The target was a DUF2325 domain-containing protein from Sandaracinus amylolyticus, or possibly a single domain of it. Its binding site combined a largely hydrophobic stretch of strand with neighbouring loops and helices, several of whose residues were charged.

Target sequence: MRLALIGGISRSADTYRKLAGDMGHALEVHDGEVGGRGSVGLRSVIARADVVLVLTDVNSHGAVGIARREAREAGKPAVLLRRCGLARLRALLETL

Starting binder, a nanobody of 112 residues: EVQLVESGGGLVQAGGSLRLSCVASGILLSEVMVAWYRQPPGNERDWVATIFLEETFYADSVKGRFTVSRDNAKNTLYLQMNSLEPEDTATYYCWDFKHKIWGQGTLVTVSS

Predicted starting complex, target first:
């Protein structure tokens, strides 16, 4: 399963990717920046994903709205979370 | 063997309501992310709604009209559809993301 995490902390991204990889998934992390060229990168990440995780604590309302719209247009389920630490990510990945 | 069986489809007039069921065997629905998809005649499957960890998510086209829920004791996923429109006409499928299994589908026809 490929997952897109929108608004994840880039410094922790390798740890998140390793957790997903250890559980048989692939995780792409996008920082949620949508100004200028950011929306093109976001659209590409969402298009590659099977599930889109959108963090509402760290994204602007505009960024959340754009991520939801892009997921809808690509036919991808979008899961909105206030925050997603390693424990929550593990619990979510266990359902996948 | 993991199996998903949808039921509850039928003919309903616009503005009406219908509840779909998806009964699972070989898995516990509480342990997997599950979703409803629909395939309108002659079109691709579209995502409708998802449930996992007691949280629910909806496509914009159905938000406020459809409600997904799960009954863990009956190992059954539900889709309550209200304010149905002719554009909701489709074959509805449940999908298990973990085992990558589709149900057989149940046809919903909404007449004007």
């Amino acid at each position: 399963m490929r997952l897109a995490l929108i608004g994840g902390i880039s410094r922790s991204a390798d740890t998140y990717r390793k957790l997903a990889g250890d559980m048989g998934h692939a995780l792409e992390v996008h920082d949620g920046e949508v100004g200028g060229r950011g929306s093109v990168g976001l659209r590409s990440v969402i298009a590659r994903a099977d599930v889109v995780l959108v963090l509402t604590d760290v994204n602007s309302h505009g960024a959340v709205g754009i991520a939801r719209r892009e997921a809808r247009e690509a036919g991808k389920p979008a899961v909105l979370l206030r925050r997603c630490g390693l424990a929550r990510l593990r619990a979510l990945l266990e359902t996948l | 063997e993991v199996q998903l069986v949808e039921s509850g489809g039928g003919l309903v007039q616009a503005g009406g309501s219908l509840r779909l069921s998806c009964v699972a065997s070989g898995i516990l629905l509480s342990e997997v992310m599950v979703a409803w998809y629909r395939q309108p005649p002659g079109n691709e499957r579209d995502w409708v709604a998802t449930i996992f960890l007691e949280e629910t998510f909806y496509a914009d086209s159905v938000k406020g009209r459809f409600t997904v829920s799960r009954d863990n004791a009956k190992n059954t996923l539900y889709l309550q559809m209200n304010s149905l429109e002719p554009e909701d006409t489709a074959t509805y499928y449940c999908w298990d993301f973990k085992h990558k299994i589709w149900g057989q589908g149940t046809l919903v026809t909404v007449s004007s």

Numbering runs sequentially along each chain and follows no antibody scheme. All structures and effects came from computational assessment of the interface, not from experiments.

At the start, all three of the nanobody's binding loops met the target. M33 in CDR1 lay against target T95 and L96, while F52, L53 and F57 in CDR2 covered target V79 and L80 on the strand and A91 and L92 on a helix. In CDR3, F97 and K98 reached the area around target L96. The framework contributed too, with W47 resting on target P77 and D60 forming a salt bridge with target R68.

## Trial 1: F52A

F52A, in CDR2, was predicted to boost binding greatly. The phenylalanine had leaned on target L92, whereas the alanine touched target V79. Binder L53 now reached L92, and binder W47 gained contact with target K76. Removing the bulky ring probably let its neighbours settle closer, and this became the working design.

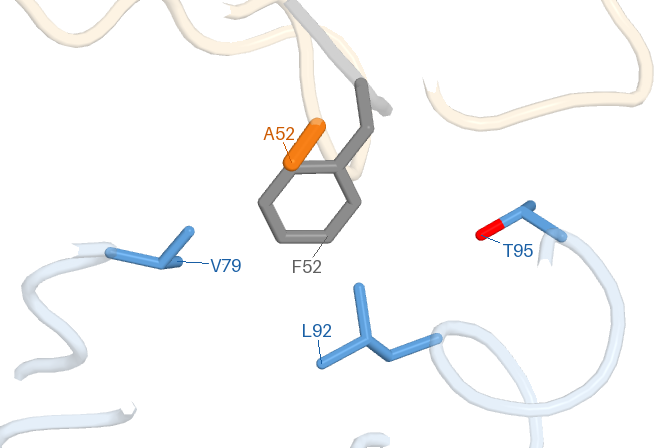
F52A beside target V79, L92 and T95, with the old side chain in gray, the new one in orange and target residues in blue. Throughout, dashed lines are the polar contacts of just the one model drawn; the description keeps to bonds found in a majority of the models.

## Trial 2: L53D/F57M

With L53D/F57M in CDR2, the modelled interface deteriorated sharply. Aspartate traded the leucine's packing on target R88, A91 and L92 for a salt bridge with R88. Methionine kept the contacts with target V79 and L80, adding R68 and A78. Putting a charge on a hydrophobic patch was a plausible cause, though the two mutations were not separated.

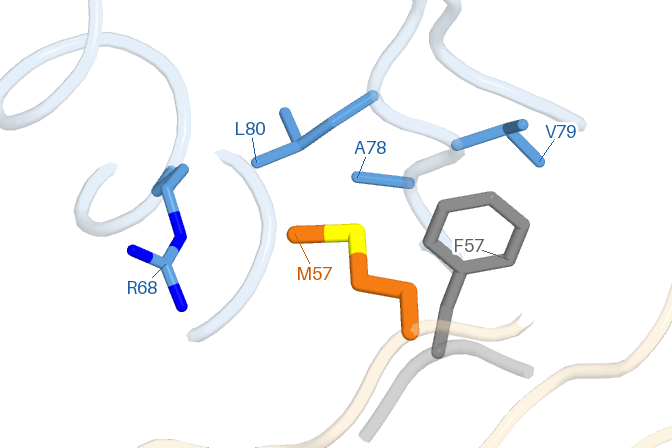
F57M with target R68, A78, V79 and L80.

## Trial 3: L53I

L53I came out far behind in the prediction. Leucine had fitted against target R88, A91 and L92, but with isoleucine the binder could not be placed reliably. The two side chains are equal in size and similarly oily, so the position of the branch may have mattered.

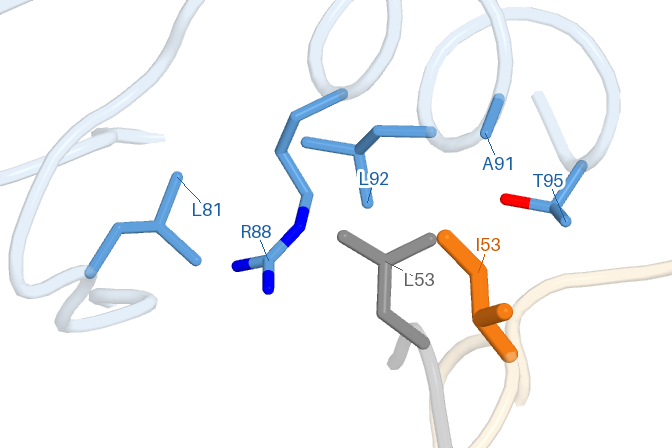
L53I among target L81, R88, A91, L92 and T95.

## Trial 4: M33Q/L53M

M33Q/L53M was predicted to diminish binding severely. Binder M33 had rested on target V51, T95 and L96, and L53 on the helix nearby. Glutamine brought polarity to the first spot and methionine flexibility to the second, but no dependable structure emerged to show which mattered.

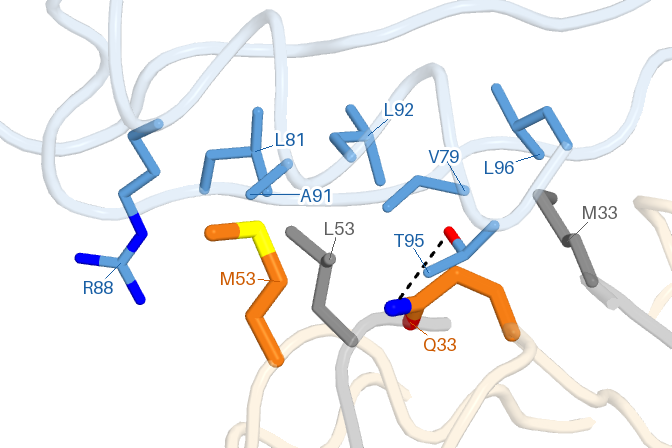
M33Q/L53M near target R88, A91, L92, T95 and L96.

## Trial 5: E54D

E54D left the modelled interface essentially unchanged. Neither glutamate nor the shorter aspartate made a lasting target contact from this CDR2 position, and the charge was preserved, which probably explains the indifference. The working design kept E54.

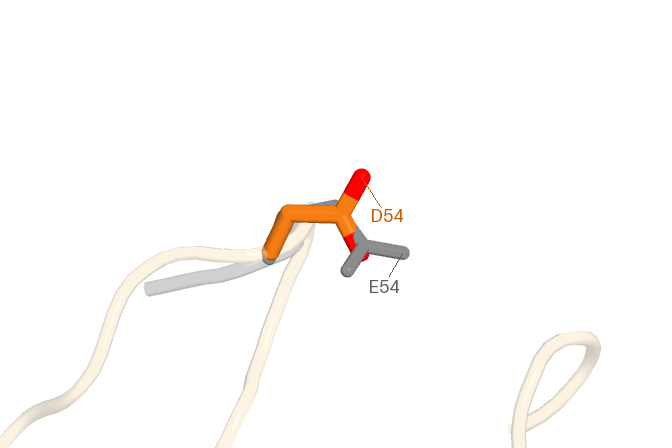
E54D, with no target residue close enough to be drawn.

## Trial 6: M33L/A52F

The pair M33L/A52F fell far behind in the prediction. L33 kept the backbone hydrogen bond to target T95 but packed against V79 in place of V51, T95 and L96. The restored F52 left target V79 for L81, A91 and L92.

The whole binder shifted. Its framework D46 gained a salt bridge with target R72, while W47 moved from target K76 and P77 to L80, and L53 lost target L92. The ring may have displaced L53, as trial 1 suggested, though M33L could also have contributed.

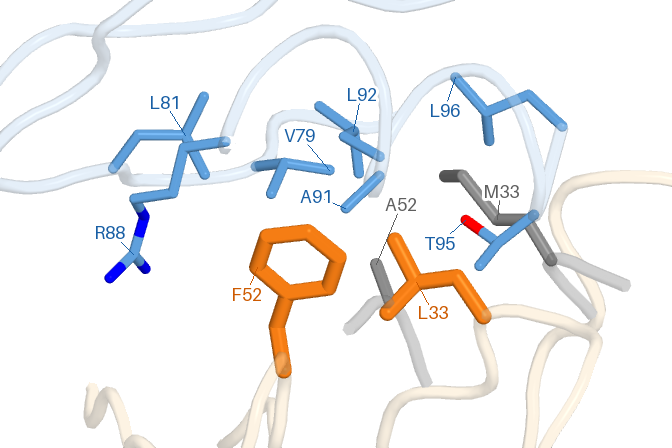
M33L/A52F with target V79, L81, A91, L92, T95 and L96.

## Trial 7: L53W/F57L

L53W/F57L made the modelled interface deteriorate badly. Binder L53 had met the target helix and F57 the strand at V79 and L80, but the variant had no trustworthy placement. Tryptophan may have been too bulky, or leucine a poor substitute for a flat ring.

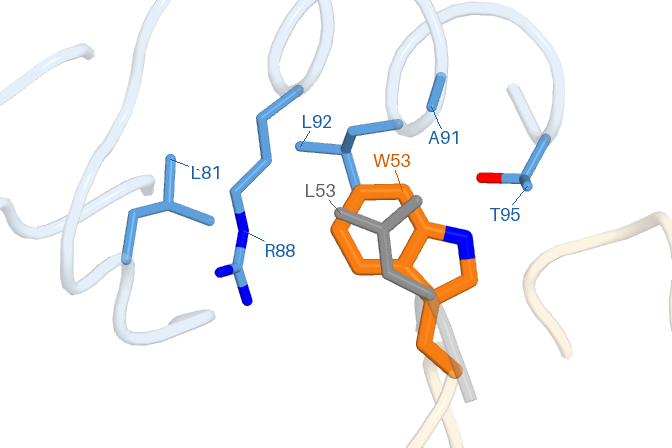
L53W beside target L81, R88, A91, L92 and T95.

## Trial 8: F97H

In CDR3, F97H was predicted to diminish binding. Phenylalanine had nestled among target M1, V51, P77 and L96, and histidine retained only M1 and L96. A smaller, more polar ring seemed a poorer match for this hydrophobic cluster.

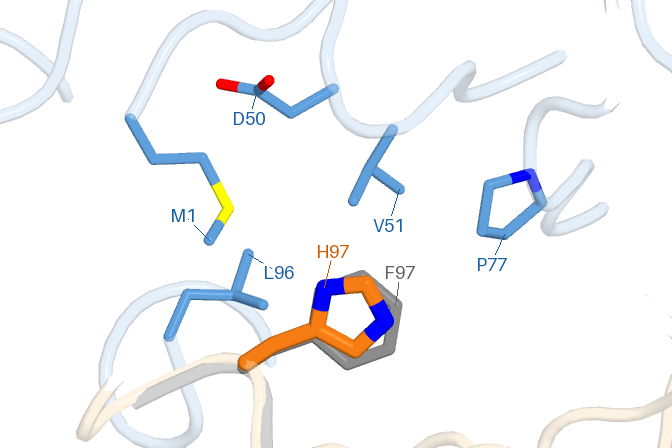
F97H with target M1, D50, V51, P77 and L96.

## Trial 9: E55M

E55M, in CDR2, came out about level in the prediction. A salt bridge with target R88 gave way to packing on target L81, while binder W47 and A52 lost target K76 and V79, respectively. The new hydrophobic contact may have offset those losses. E55 stayed in the working design.

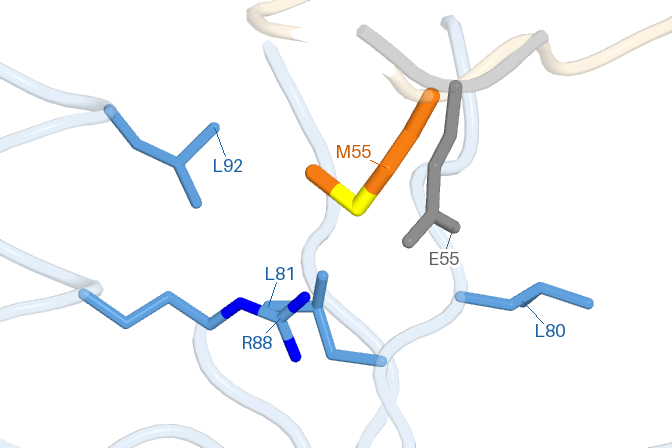
E55M near target L80, L81, R88 and L92.

## Trial 10: E31K/F57H

With E31K/F57H, the modelled interface improved. Position 31 in CDR1 only grazed target E94 and T95, whichever charge it carried. H57 preserved the phenylalanine's packing on target V79 and L80 and added a hydrogen bond to the L80 backbone, something a phenyl ring cannot offer. Elsewhere, binder L53 gained target L81, and binder M33 lost target V51. Both mutations joined F52A in the working design.

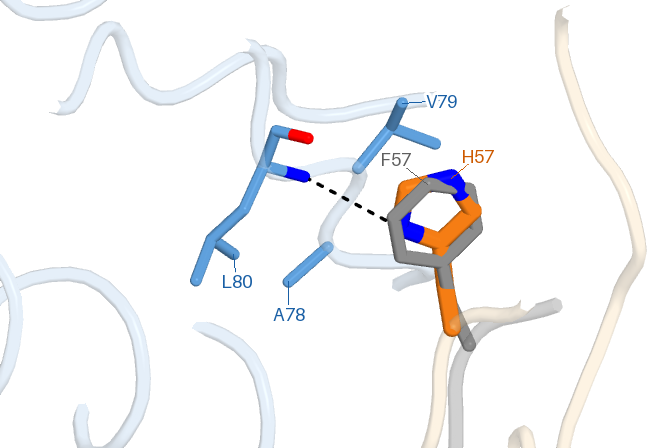
F57H against target A78, V79 and L80.

## Trial 11: K31Q/M33Y

K31Q/M33Y was predicted to diminish binding greatly. K31 had hardly met the target, whereas M33 had lain against target T95 and L96. That makes the large, rigid tyrosine the likelier culprit, but the modelled complex was too uncertain to reveal its contacts.

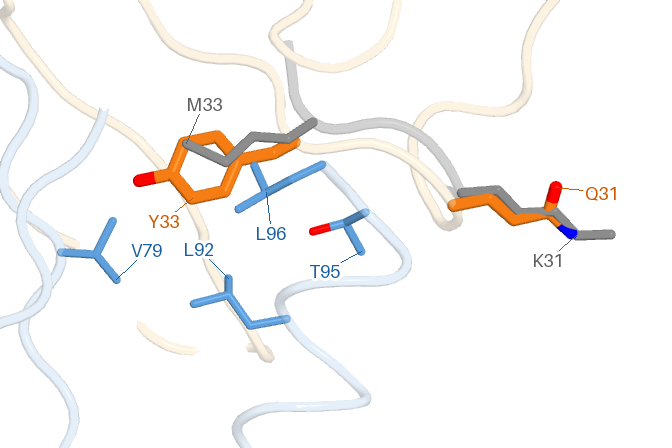
K31Q/M33Y with target V79, L92, T95 and L96.

## Trial 12: M33L/K98V

M33L/K98V finished far behind in the prediction, with no reliable arrangement of the two proteins. Both original residues had touched target L96, and K98 had also hydrogen-bonded to the backbone of target E94. Shorter, branched side chains may have lacked the reach, though neither mutation could be blamed individually.

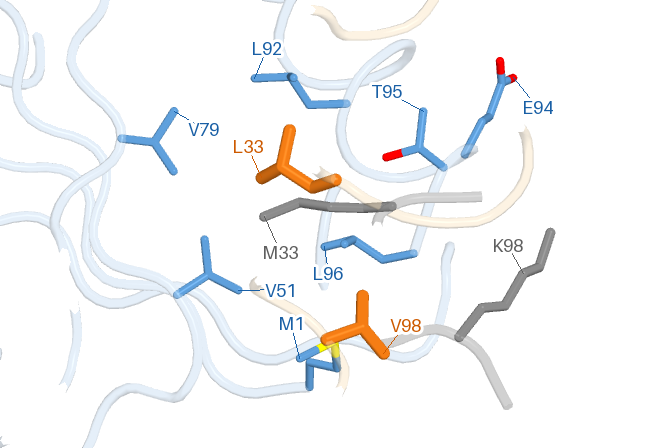
M33L/K98V near target V51, E94, T95 and L96.

## Trial 13: K31E

The reversal K31E made no appreciable difference to predicted binding. Like lysine, glutamate merely brushed target E94 and T95. Because this variant still carried H57, it pointed to F57H as the source of the gain in trial 10. The working design retained K31.

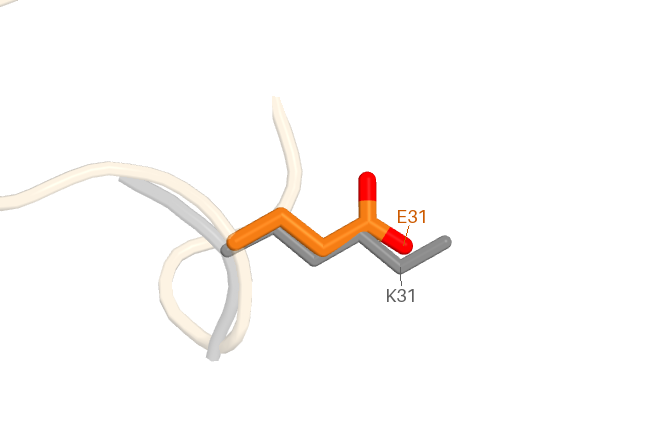
K31E, with no target residue near enough to appear.

## Trial 14: E55N/H57F

The modelled interface deteriorated steeply with E55N/H57F. Asparagine lost the salt bridge and only skimmed target R88. Phenylalanine covered target A78, V79 and L80 without the hydrogen bond, and binder L53 slipped off target L81 and R88. Giving up two polar anchors together may have loosened CDR2.

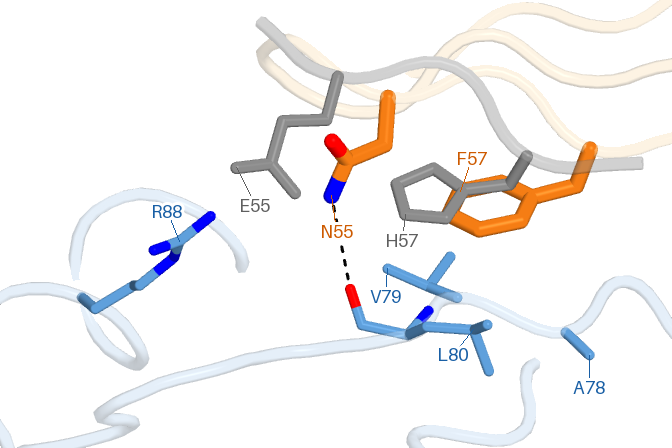
E55N/H57F with target A78, V79, L80 and R88.

## Trial 15: E55F

E55F was predicted to diminish binding substantially. The ring replaced the salt bridge with packing on target V79, L81 and R88, but binder A52 lost V79 and binder L53 lost L81. Methionine had been tolerated here in the earlier working design, so crowding by the ring seemed a better explanation than the missing charge alone.

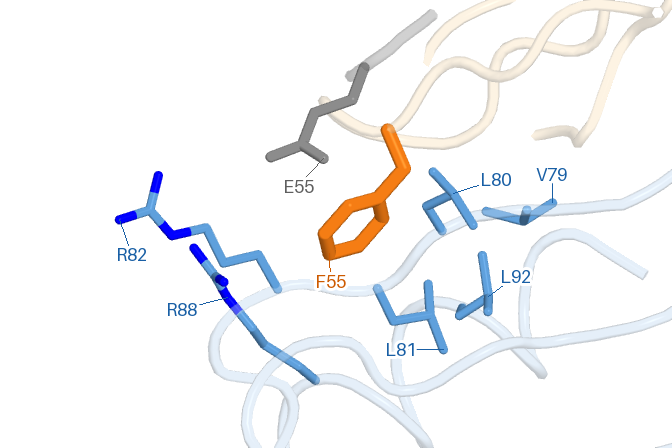
E55F among target V79, L80, L81, R82, R88 and L92.

## Trial 16: F97T

F97T trailed far behind in the prediction. Threonine held on to target M1 and L96 but lost V51 and P77, as histidine had. Binder M33 also stopped packing on target T95, and binder L53 on target L81. Both replacements at position 97 suggested that this cluster needed a large hydrophobic side chain.

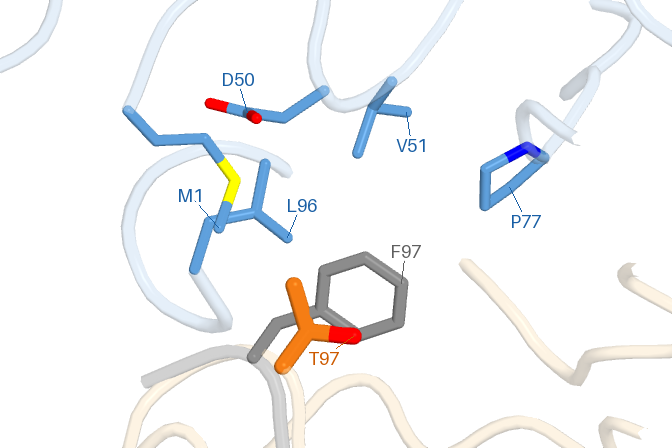
F97T beside target M1, D50, V51, P77 and L96.

## Trial 17: H57M

After H57M, the modelled interface deteriorated. Methionine spread over target R68 and A78 as well as V79 and L80, but lacked the hydrogen bond to the L80 backbone. Binder D60 also lost its salt bridge with target R68. Broader packing apparently did not repay the loss of these polar interactions.

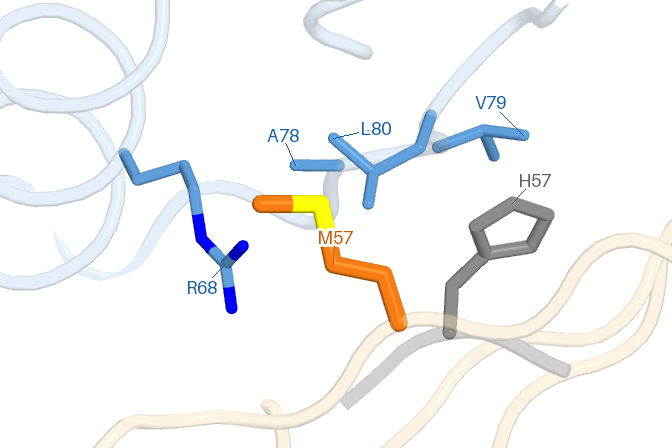
H57M with target R68, A78, V79 and L80.

## Trial 18: L53I

L53I, now in the design carrying K31 and H57, was predicted to diminish binding sharply. Leucine had sat snugly on target L81, R88, A91 and L92, whereas isoleucine made only glancing contact with R88, A91, L92 and T95. This supported the idea that branching next to the backbone fitted the site poorly.

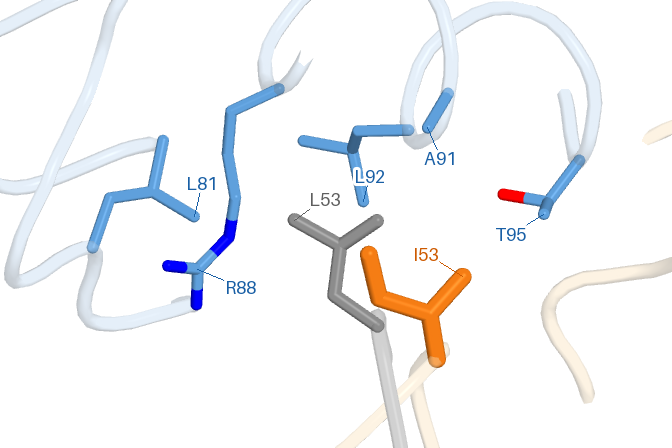
L53I near target L81, R88, A91, L92 and T95.

## Trial 19: V32G

V32G, in CDR1, came out far behind in the prediction. Both residues scarcely reached target T95, so their direct contacts did not explain the drop. Binder M33 regained target V51 while binder L53 lost target L81. Glycine may have made the loop floppier or removed internal support.

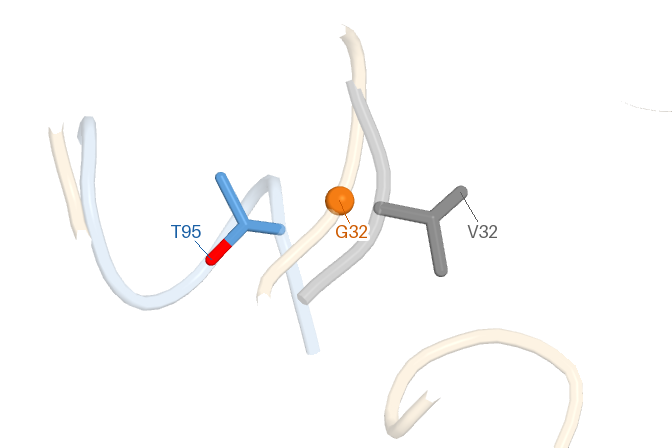
V32G beside target T95.

## The resulting design

The best design overall was E31K/F52A/F57H, from trial 10. It came out far ahead of the starting nanobody in the prediction, although confidence in its modelled interface was only moderate.

Final sequence: EVQLVESGGGLVQAGGSLRLSCVASGILLSKVMVAWYRQPPGNERDWVATIALEETHYADSVKGRFTVSRDNAKNTLYLQMNSLEPEDTATYYCWDFKHKIWGQGTLVTVSS

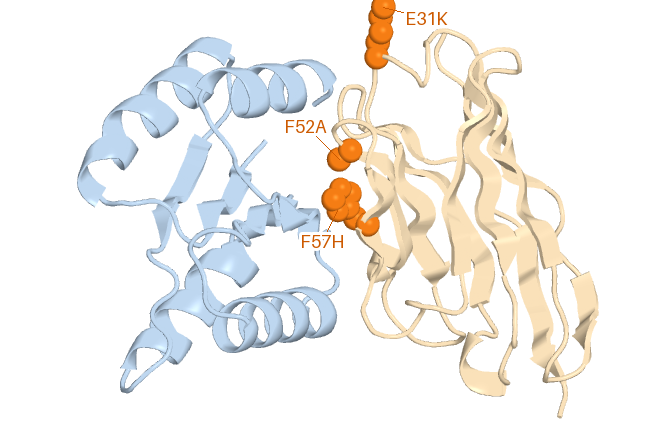
The whole final complex, with the target in pale blue, the binder in pale orange and the side chains of E31K/F52A/F57H as orange spheres.

The predictions favored a binder with well-fitted hydrophobic side chains at the centre of the interface. Leucine at position 53 suited target L81, R88, A91 and L92, and phenylalanine at 97 suited target M1, V51, P77 and L96. A small alanine at 52 appeared to leave room for its neighbours. Methionine at 33 covered target T95 and L96, although its replacements were only tested alongside other mutations.

Around that core, the predictions favored histidine at 57, which both packed on the target strand and hydrogen-bonded to it. Binder W47 lay along target G75 to A78, K98 reached the backbone of target E94, and E55 and D60 paired with target R88 and R68. Binder positions 31 and 54 tolerated the single swaps tested. The changes to avoid, by these predictions, were a bulky ring at 52 or 55, isoleucine at 53, a smaller polar residue at 97 and glycine at 32.